Engineer: The site is mostly hydrophobic helix surface, interrupted by polar groups and charges of both signs. A binder has to cover the greasy parts without leaving those groups buried and unpaired. The target is a Pseudovibrio protein containing a TetR-like DNA-binding domain, and the binder is a 71-residue minibinder.

Target sequence: MPEQTTKRGRPQNTELTRQILSTTLNTLAKNGYHGTSTQQIAELTGTSKQALYRRWPNKAALALEALRYGFRQVPPVYPGMSSFQNDLLEAVTGILTALHDTPLGTAWLTLLAEPSLAEELTLIEGEQRTHFRQIFVYWNTTASMEASIDQLLGFVFFTSLVRGRKPSLREITELIQSVISRS

Starting binder: MRRDLEGLPPDTRELVLVLREVREEFVEFARSRGVKIESEEDASRVFSSFFAEIVARAYERFAALKAARAR

Predicted starting complex, target first:
Amino acid sequence: MPEQTTKRGRPQNTELTRQILSTTLNTLAKNGYHGTSTQQIAELTGTSKQALYRRWPNKAALALEALRYGFRQVPPVYPGMSSFQNDLLEAVTGILTALHDTPLGTAWLTLLAEPSLAEELTLIEGEQRTHFRQIFVYWNTTASMEASIDQLLGFVFFTSLVRGRKPSLREITELIQSVISRS
Amino acid sequence: MRRDLEGLPPDTRELVLVLREVREEFVEFARSRGVKIESEEDASRVFSSFFAEIVARAYERFAALKAARAR
């Protein structure tokens, strides 16, 4: 096969993709957006700059996909497993854990500091909102849904990323109770 | 507990500082209107309700600062 050693989506190719995106996320967090280059990522992952460029035509494309990959590692919440409160608690705790225990939070902040990426970052944030919408829809609590999601995600964003602290379980529980009581 | 600002890349640190500044302005405004904010948890709840406005204003201020330095 002249150029398509991975045309069938073999597990080896999927693992290399994960390695590239994970390495990119970590490098963004450590070095910043301007301190990250496709050449560096190629070297760290044992691939070529040409191979990366074929898949991601520029650094911005690679960085944004690495951020999406980071968010995809947040464990999914399947609504209806327990209660509305517990579904929300699981969703909020999952994203907070990813922001604090992985490079995701700092990588996200680094990309947010690039105004040229703002539109794409809004789309990525919208993907996270959809996950929360599914919980509200399942429990039929949609009257204040968007405002409630704003409170949950705003709390996560500002405590984790802006203030740089992991909120306590009590803080998270009180926030969720406030959201539920308005539903 | 707090993430160290010195550990952030320079542009990232600047964005965080602008976000903190804008957040504090909104908290001060809320207090001037009689909203009781007695703890960081109270501030976070009030702040969350203005999330989109605070982020938009912070981006405008941050972008203006970057543009001024490029000239």

Analyst: The binder meets this surface mainly through its second and third helices. Every structure and every effect on binding here comes from computation, not from measurement.

Engineer: Binder S44, in helix 3, rests against target F155. How's binding affected by S44F?

Analyst: Negatively, in the prediction. The mutant has no reliable pose, so its contacts are unknown. A phenyl ring may need more room than serine leaves. The starting design remains the running best.

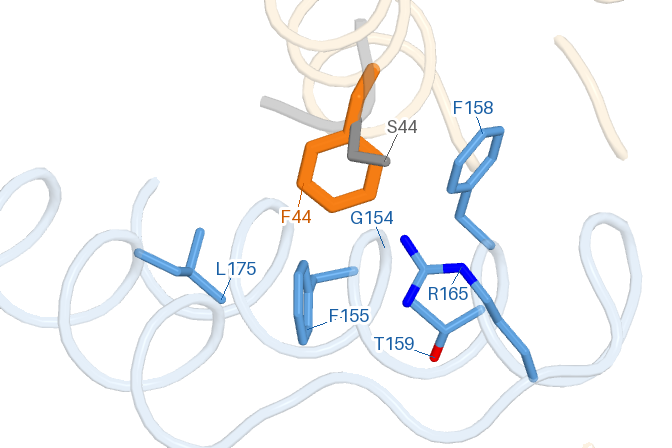
S44F near target G154, F155 and F158, with the old side chain gray, the new one orange and target residues blue. The close-ups each come from a single predicted structure, whose polar contacts are dashed; some don't hold up in repeat predictions, and the text doesn't count them.

Engineer: Binder R3, in helix 1, touches target G164 and shares a backbone hydrogen bond with it, while binder S48, in helix 3, meets target Q151. Will the target be bound less tightly after R3F+S48D?

Analyst: Yes, less tightly as modelled, with no dependable placement. Burying an aspartate could be costly, but either mutation might be responsible.

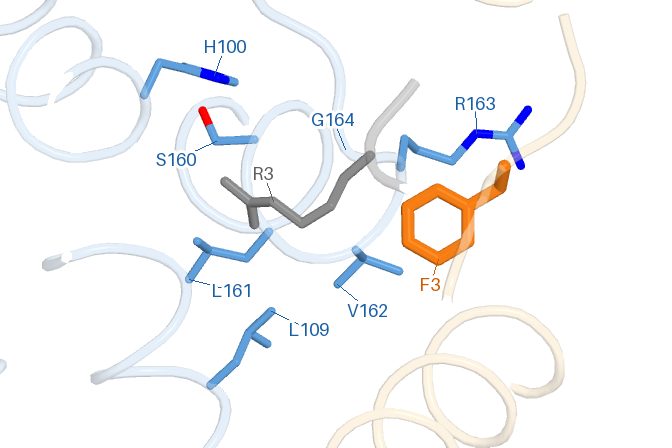
R3F laid onto the earlier pose, near target V162, R163 and G164.

Engineer: Binder F47, in helix 3, lies against target F158. Could F47Q give the binder a tighter hold?

Analyst: Yes, a tighter hold is predicted. Glutamine keeps the F158 contact. Elsewhere, binder R3 gains a hydrogen bond to target T106, binder E41 leaves the like-charged target E171, and binder S44 loses target F155. A neutral polar side chain may let the helix settle more favorably. F47Q becomes the running best.

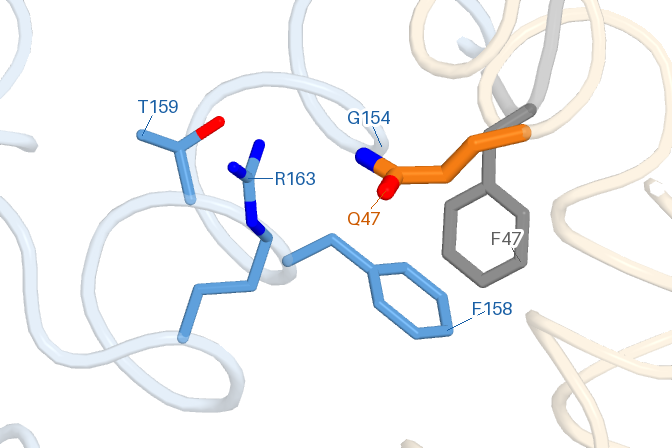
F47Q beside target G154, F158 and R163.

Engineer: With that glutamine touching target F158, characterise the binding outcome of Q47R.

Analyst: Impaired binding is predicted, and the pose is uncertain. Arginine is longer and positively charged, which may sit badly near target R163. Q47 stays.

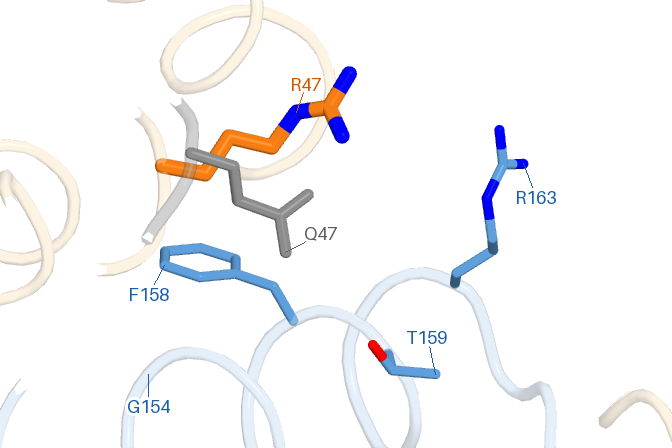
Q47R with target F158, T159 and R163.

Engineer: Binder T12, in helix 2, nestles against target L109 and T110 and hydrogen-bonds to the latter. How's binding affected by T12Y?

Analyst: Very negatively, by the computation. No convincing complex emerges. Threonine offers both packing and a hydroxyl in a small volume, whereas tyrosine probably overfills the space and carries its hydroxyl too far out.

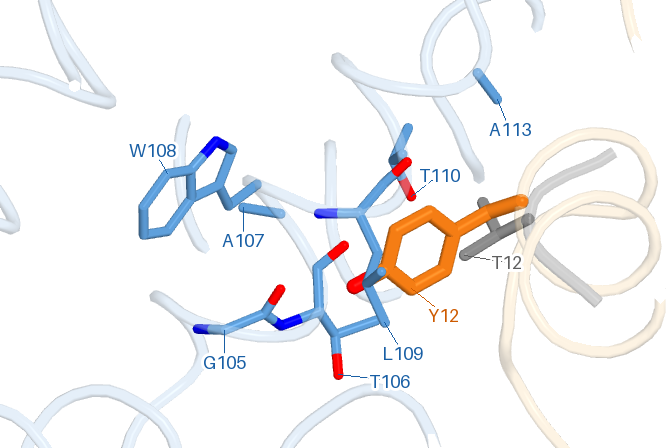
T12Y overlaid on the earlier pose, among target T106, L109 and T110.

Engineer: Binder R2, in a loop, only grazes target G164. Will the target be bound less tightly after R2E?

Analyst: No, about equally tightly in the model. E2 forms a salt bridge with target R163, binder R3 adds hydrogen bonds to the backbone of target L161 and R163, and binder P9 reaches target T110. However, binder T12 loses its hydrogen bond to T110. The changes may cancel, and R2E is not carried forward.

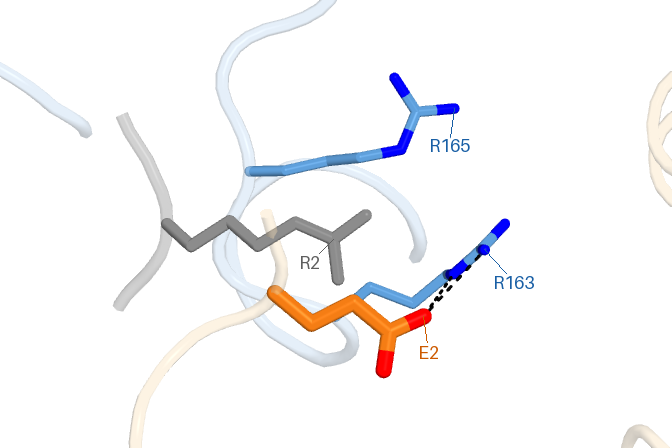
R2E near target R163 and R165, with the old binder laid onto the new pose.

Engineer: Binder F51, in helix 3, covers target G154, F157 and F158. Could F51I tighten the hold?

Analyst: No, a looser hold is expected. Isoleucine retains G154 and F158 but misses F157. Both side chains are hydrophobic, so the ring's reach and flat shape seem to matter.

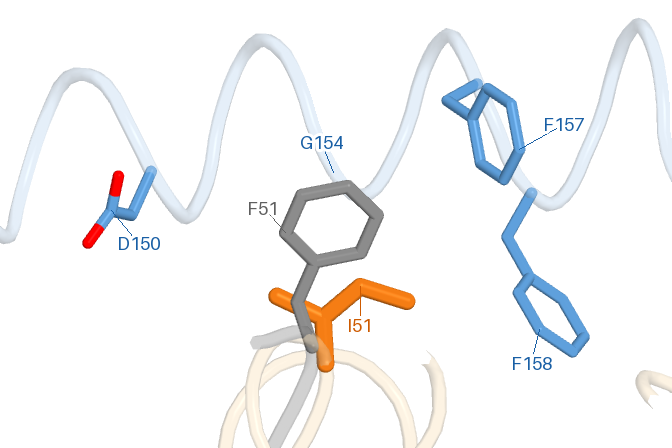
F51I facing target G154, F157 and F158.

Engineer: Binder D11, in helix 2, sits near another negative charge, target E114. Characterise the binding outcome of D11Y.

Analyst: Impaired binding, as computed. Tyrosine removes that charge pairing and touches target H34 and A113, while binder S44 regains target F155. These apparently helpful contacts don't explain the result.

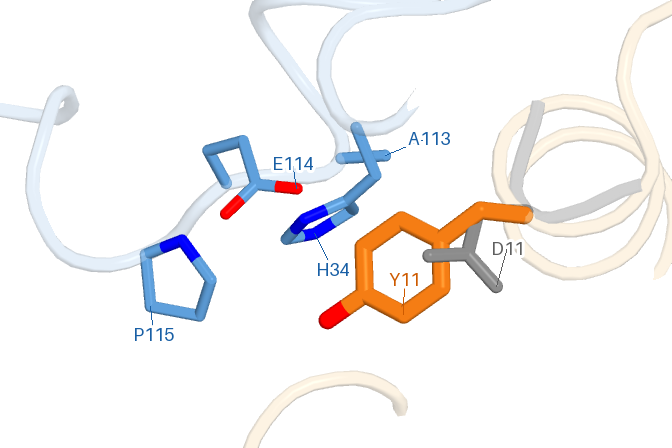
D11Y beside target H34, A113 and E114.

Engineer: Back at binder R2 and its glancing contact with target G164, how's binding affected by R2P?

Analyst: It isn't, really, in the prediction. Proline brushes G164 just as lightly. Together with R2E, this suggests that the position contributes little. The running best still carries only F47Q.

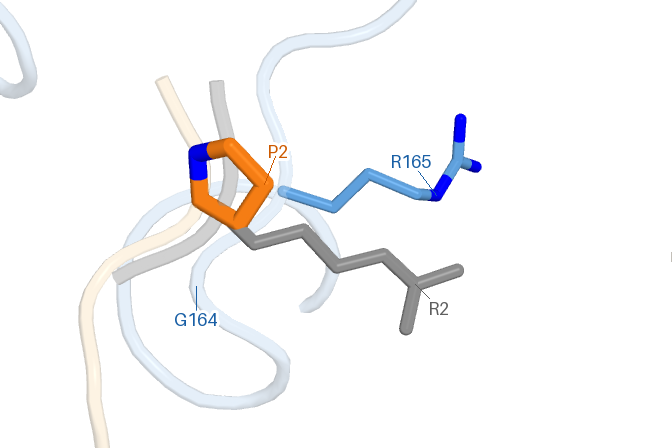
R2P near target G164 and R165.

Engineer: In the running best, binder Y59 in helix 3 leans on target P115 and A118. Will the target be bound less tightly after Y59R?

Analyst: No, far more tightly, as modelled. Arginine lies against target L112 and A118 and hydrogen-bonds to the backbone of target L112 and E114. Carbonyls where a helix ends often lack partners, so a long hydrogen-bond donor plausibly suits this spot.

The binder also gains hydrogen bonds from its R45 backbone to target Q151 and from its S48 to the backbone of target F155, with S48 now touching target G154. Binder L19 loses target F158, and binder K66 loses its bonds to target A113 and E114. F47Q+Y59R is the new running best.

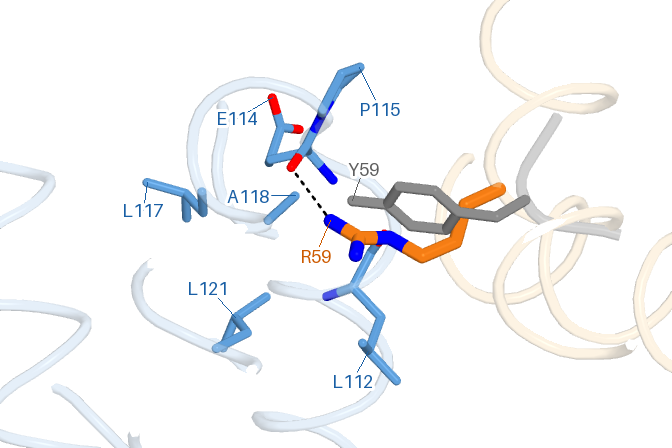
Y59R among target L112, E114, P115 and A118.

Engineer: In helix 2, binder R20 touches target V162 and hydrogen-bonds to its backbone, while binder R23 sits near the likewise positive target R163. Could R20F+R23E give a tighter hold?

Analyst: No, the predicted hold is looser. E23 makes a salt bridge with R163 and touches target F158 and V162, but F20 keeps only the packing on V162. Binder R3 rearranges its contacts, and binder V16 and L19 lose target V162 and F157, respectively. The losses may outweigh the salt bridge, though the mutations' effects can't be separated.

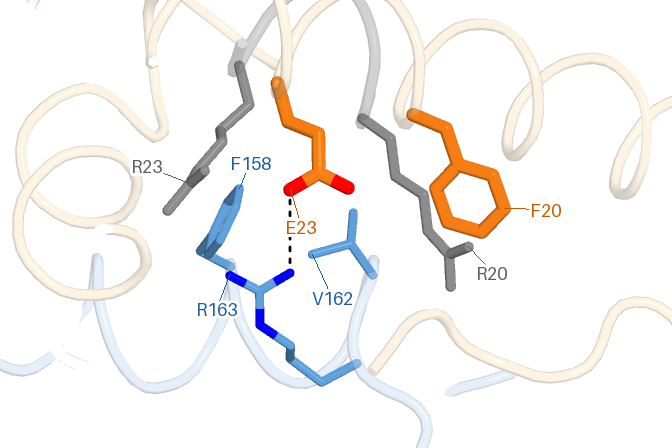
R20F+R23E opposite target F158, V162 and R163.

Engineer: Binder P9, in a loop, meets target N31 and G32. Binder S48 touches target Q151 and G154 and bonds to the backbone of target F155. Characterise the binding outcome of P9W+S48H.

Analyst: Impaired binding is expected. W9 adds packing on target K30 and a hydrogen bond to its backbone. H48 touches Q151, G154 and F155 but lacks serine's hydrogen bond. Binder T12 and R3 also lose hydrogen bonds, to target T110 and L99 respectively. Either larger ring may disturb the polar fit.

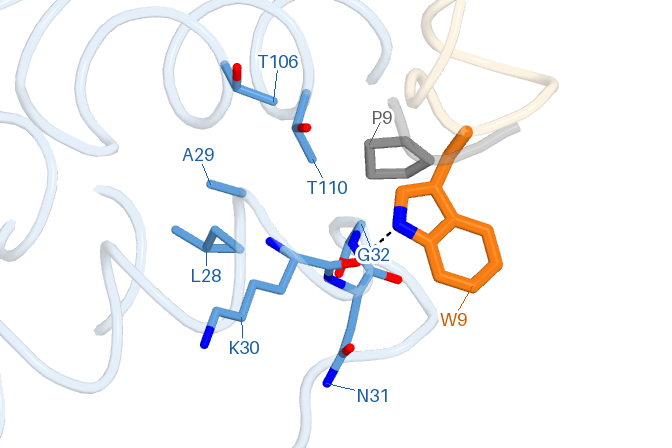
P9W beside target K30, N31 and G32.

Engineer: Binder Q47 still rests on target F158. How's binding affected by Q47W?

Analyst: Very negatively, the prediction says, and no trustworthy pose results. Phenylalanine also trails glutamine here, so a large aromatic ring appears ill-suited.

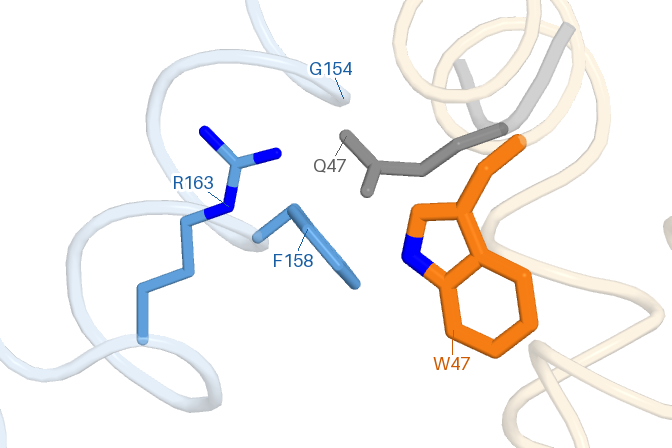
Q47W near target G154, F158 and R163.

Engineer: Binder L15, in helix 2, contacts target L112 and A113, and binder A63, in helix 3, contacts target P115. Will the target be bound less tightly after L15S+A63P?

Analyst: Yes, far less tightly in the model, with the binder's placement unresolved. Serine removes hydrophobic bulk, and proline tends to break a helix. Either or both could account for it.

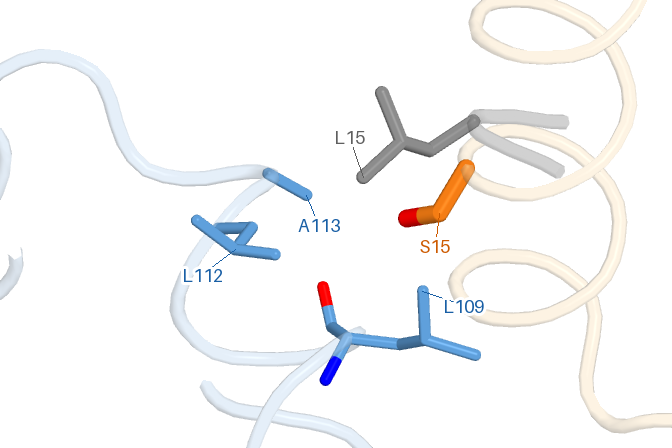
L15S placed on the earlier pose, by target L109, L112 and A113.

Engineer: Binder P9 again starts against target N31 and G32, and binder S48 against target Q151, G154 and the F155 backbone. Could P9V+S48N give a tighter hold?

Analyst: Yes, the computed hold is tighter. Valine keeps proline's contacts. Asparagine keeps serine's and adds a hydrogen bond to the backbone of Q151. Binder K66 regains its salt bridge with target E114, while binder R3 loses its bond to target L99. An amide can both donate and accept hydrogen bonds, which may suit this backbone, but neither mutation can be credited alone. Both join the running best.

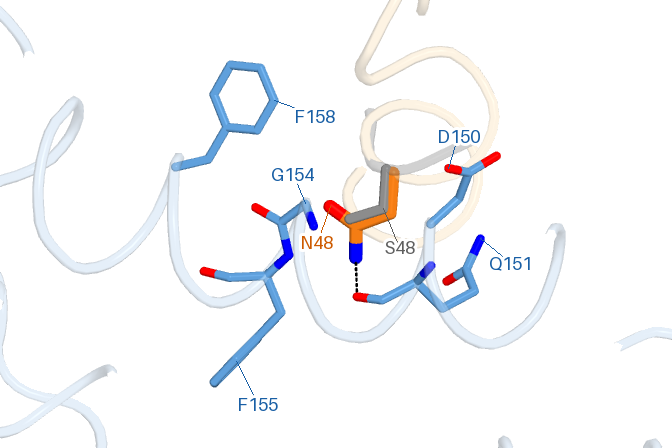
S48N alongside target Q151, G154 and F155.

Engineer: In helix 2, binder L19 contacts target F157 and V162, and binder R23 now lies on target F158. Characterise the binding outcome of L19M+R23A.

Analyst: Impaired binding, by prediction. Methionine keeps V162 but loses F157, and alanine still touches F158. Target R163 gains a hydrogen bond with binder Q47 but loses its salt bridge with binder E40, and binder N48 loses its bond to the target's Q151 backbone. Poorer coverage of the aromatic patch may contribute, through either mutation.

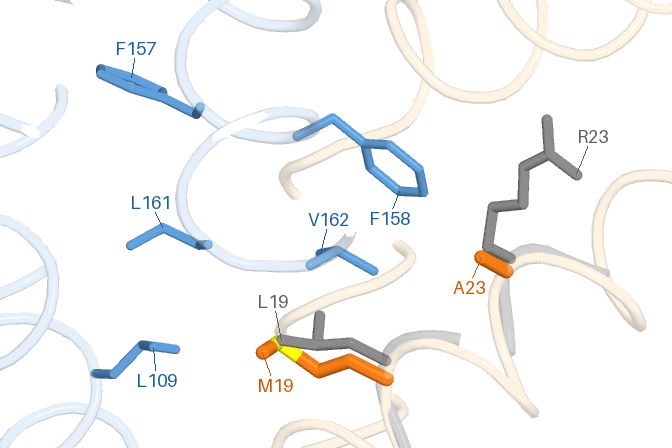
L19M+R23A facing target F157, F158 and V162.

Engineer: With binder Q47 against target F158 as before, how's binding affected by Q47L?

Analyst: Very negatively, as modelled, leaving no credible pose. Leucine is close to glutamine in size, so bulk alone is an unlikely explanation. Glutamine's uncharged amide and slender chain may be what distinguish it from phenylalanine, arginine, tryptophan and leucine.

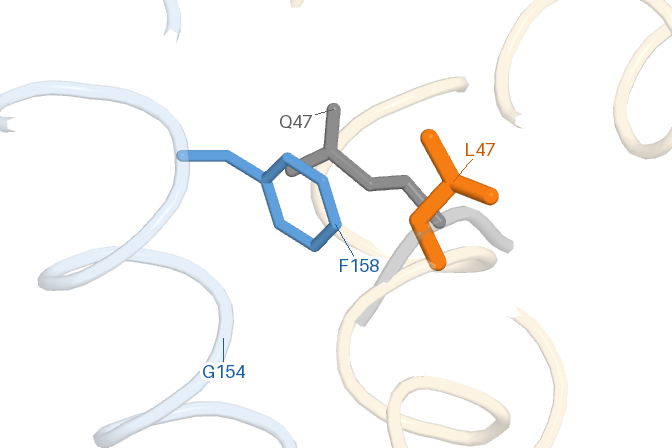
Q47L superimposed on the earlier pose, near target G154 and F158.

Engineer: Binder R2 now has no consistent target contact, and binder R23 touches target F158. Will the target be bound less tightly after R2E+R23A?

Analyst: Yes, less tightly, according to the prediction. E2 finds no steady partner and A23 keeps F158. Binder S44 and N48 gain hydrogen bonds to target R163 and Q151, respectively, but binder V16 loses target V162 and binder L19 loses target F157. R2E alone is neutral in an earlier background, so R23A is the likelier cause, though it is never isolated.

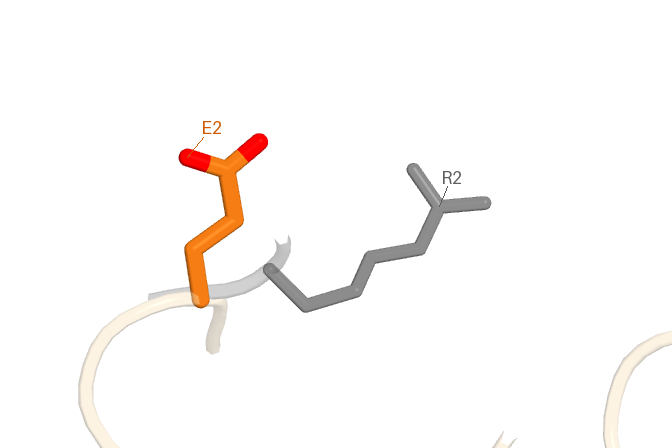
R2E, with no target residue close enough to be drawn.

Engineer: Which design ranks best overall?

Analyst: The one carrying P9V+F47Q+S48N+Y59R. It is predicted to bind far better than the start, and its interface is modelled with confidence.

Its sequence: MRRDLEGLVPDTRELVLVLREVREEFVEFARSRGVKIESEEDASRVQNSFFAEIVARARERFAALKAARAR

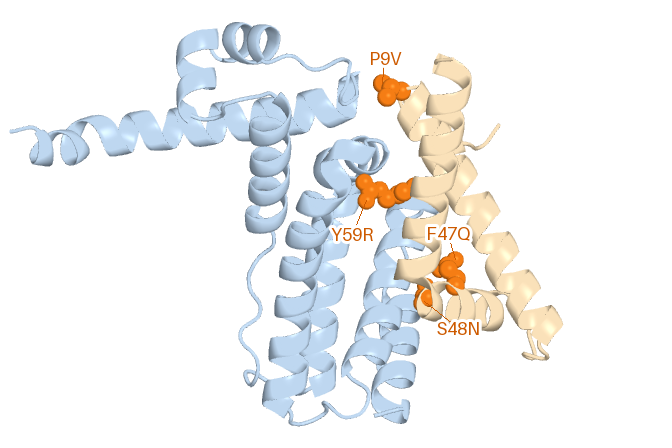
The whole final complex, with the target pale blue, the binder pale orange and the P9V+F47Q+S48N+Y59R side chains as orange spheres.

Engineer: What does this target want from a binder?

Analyst: The predictions favor a fitted hydrophobic core with polar groups that reach the target's backbone. In the core, an aromatic ring at binder position 51 spans target F157 and F158. Aliphatic binder residues L15, V16 and L19 cover the surface around target L109, L112 and V162, though their individual contributions are not isolated.

Around that core, they favor a compact threonine at binder position 12, a neutral glutamine at 47, and an arginine at 59 bonding to the backbone of target L112 and E114. Asparagine at binder 48 is favored together with valine at 9, and the arginines at 20 and 23 appear worth keeping. Position 2 seems tolerant.

They disfavor large rings at binder 12 and 44, hydrophobic or positive side chains at 47, and serine at 15 combined with proline at 63. Extra contacts or a new salt bridge do not guarantee better predicted binding, as D11Y and R2E show.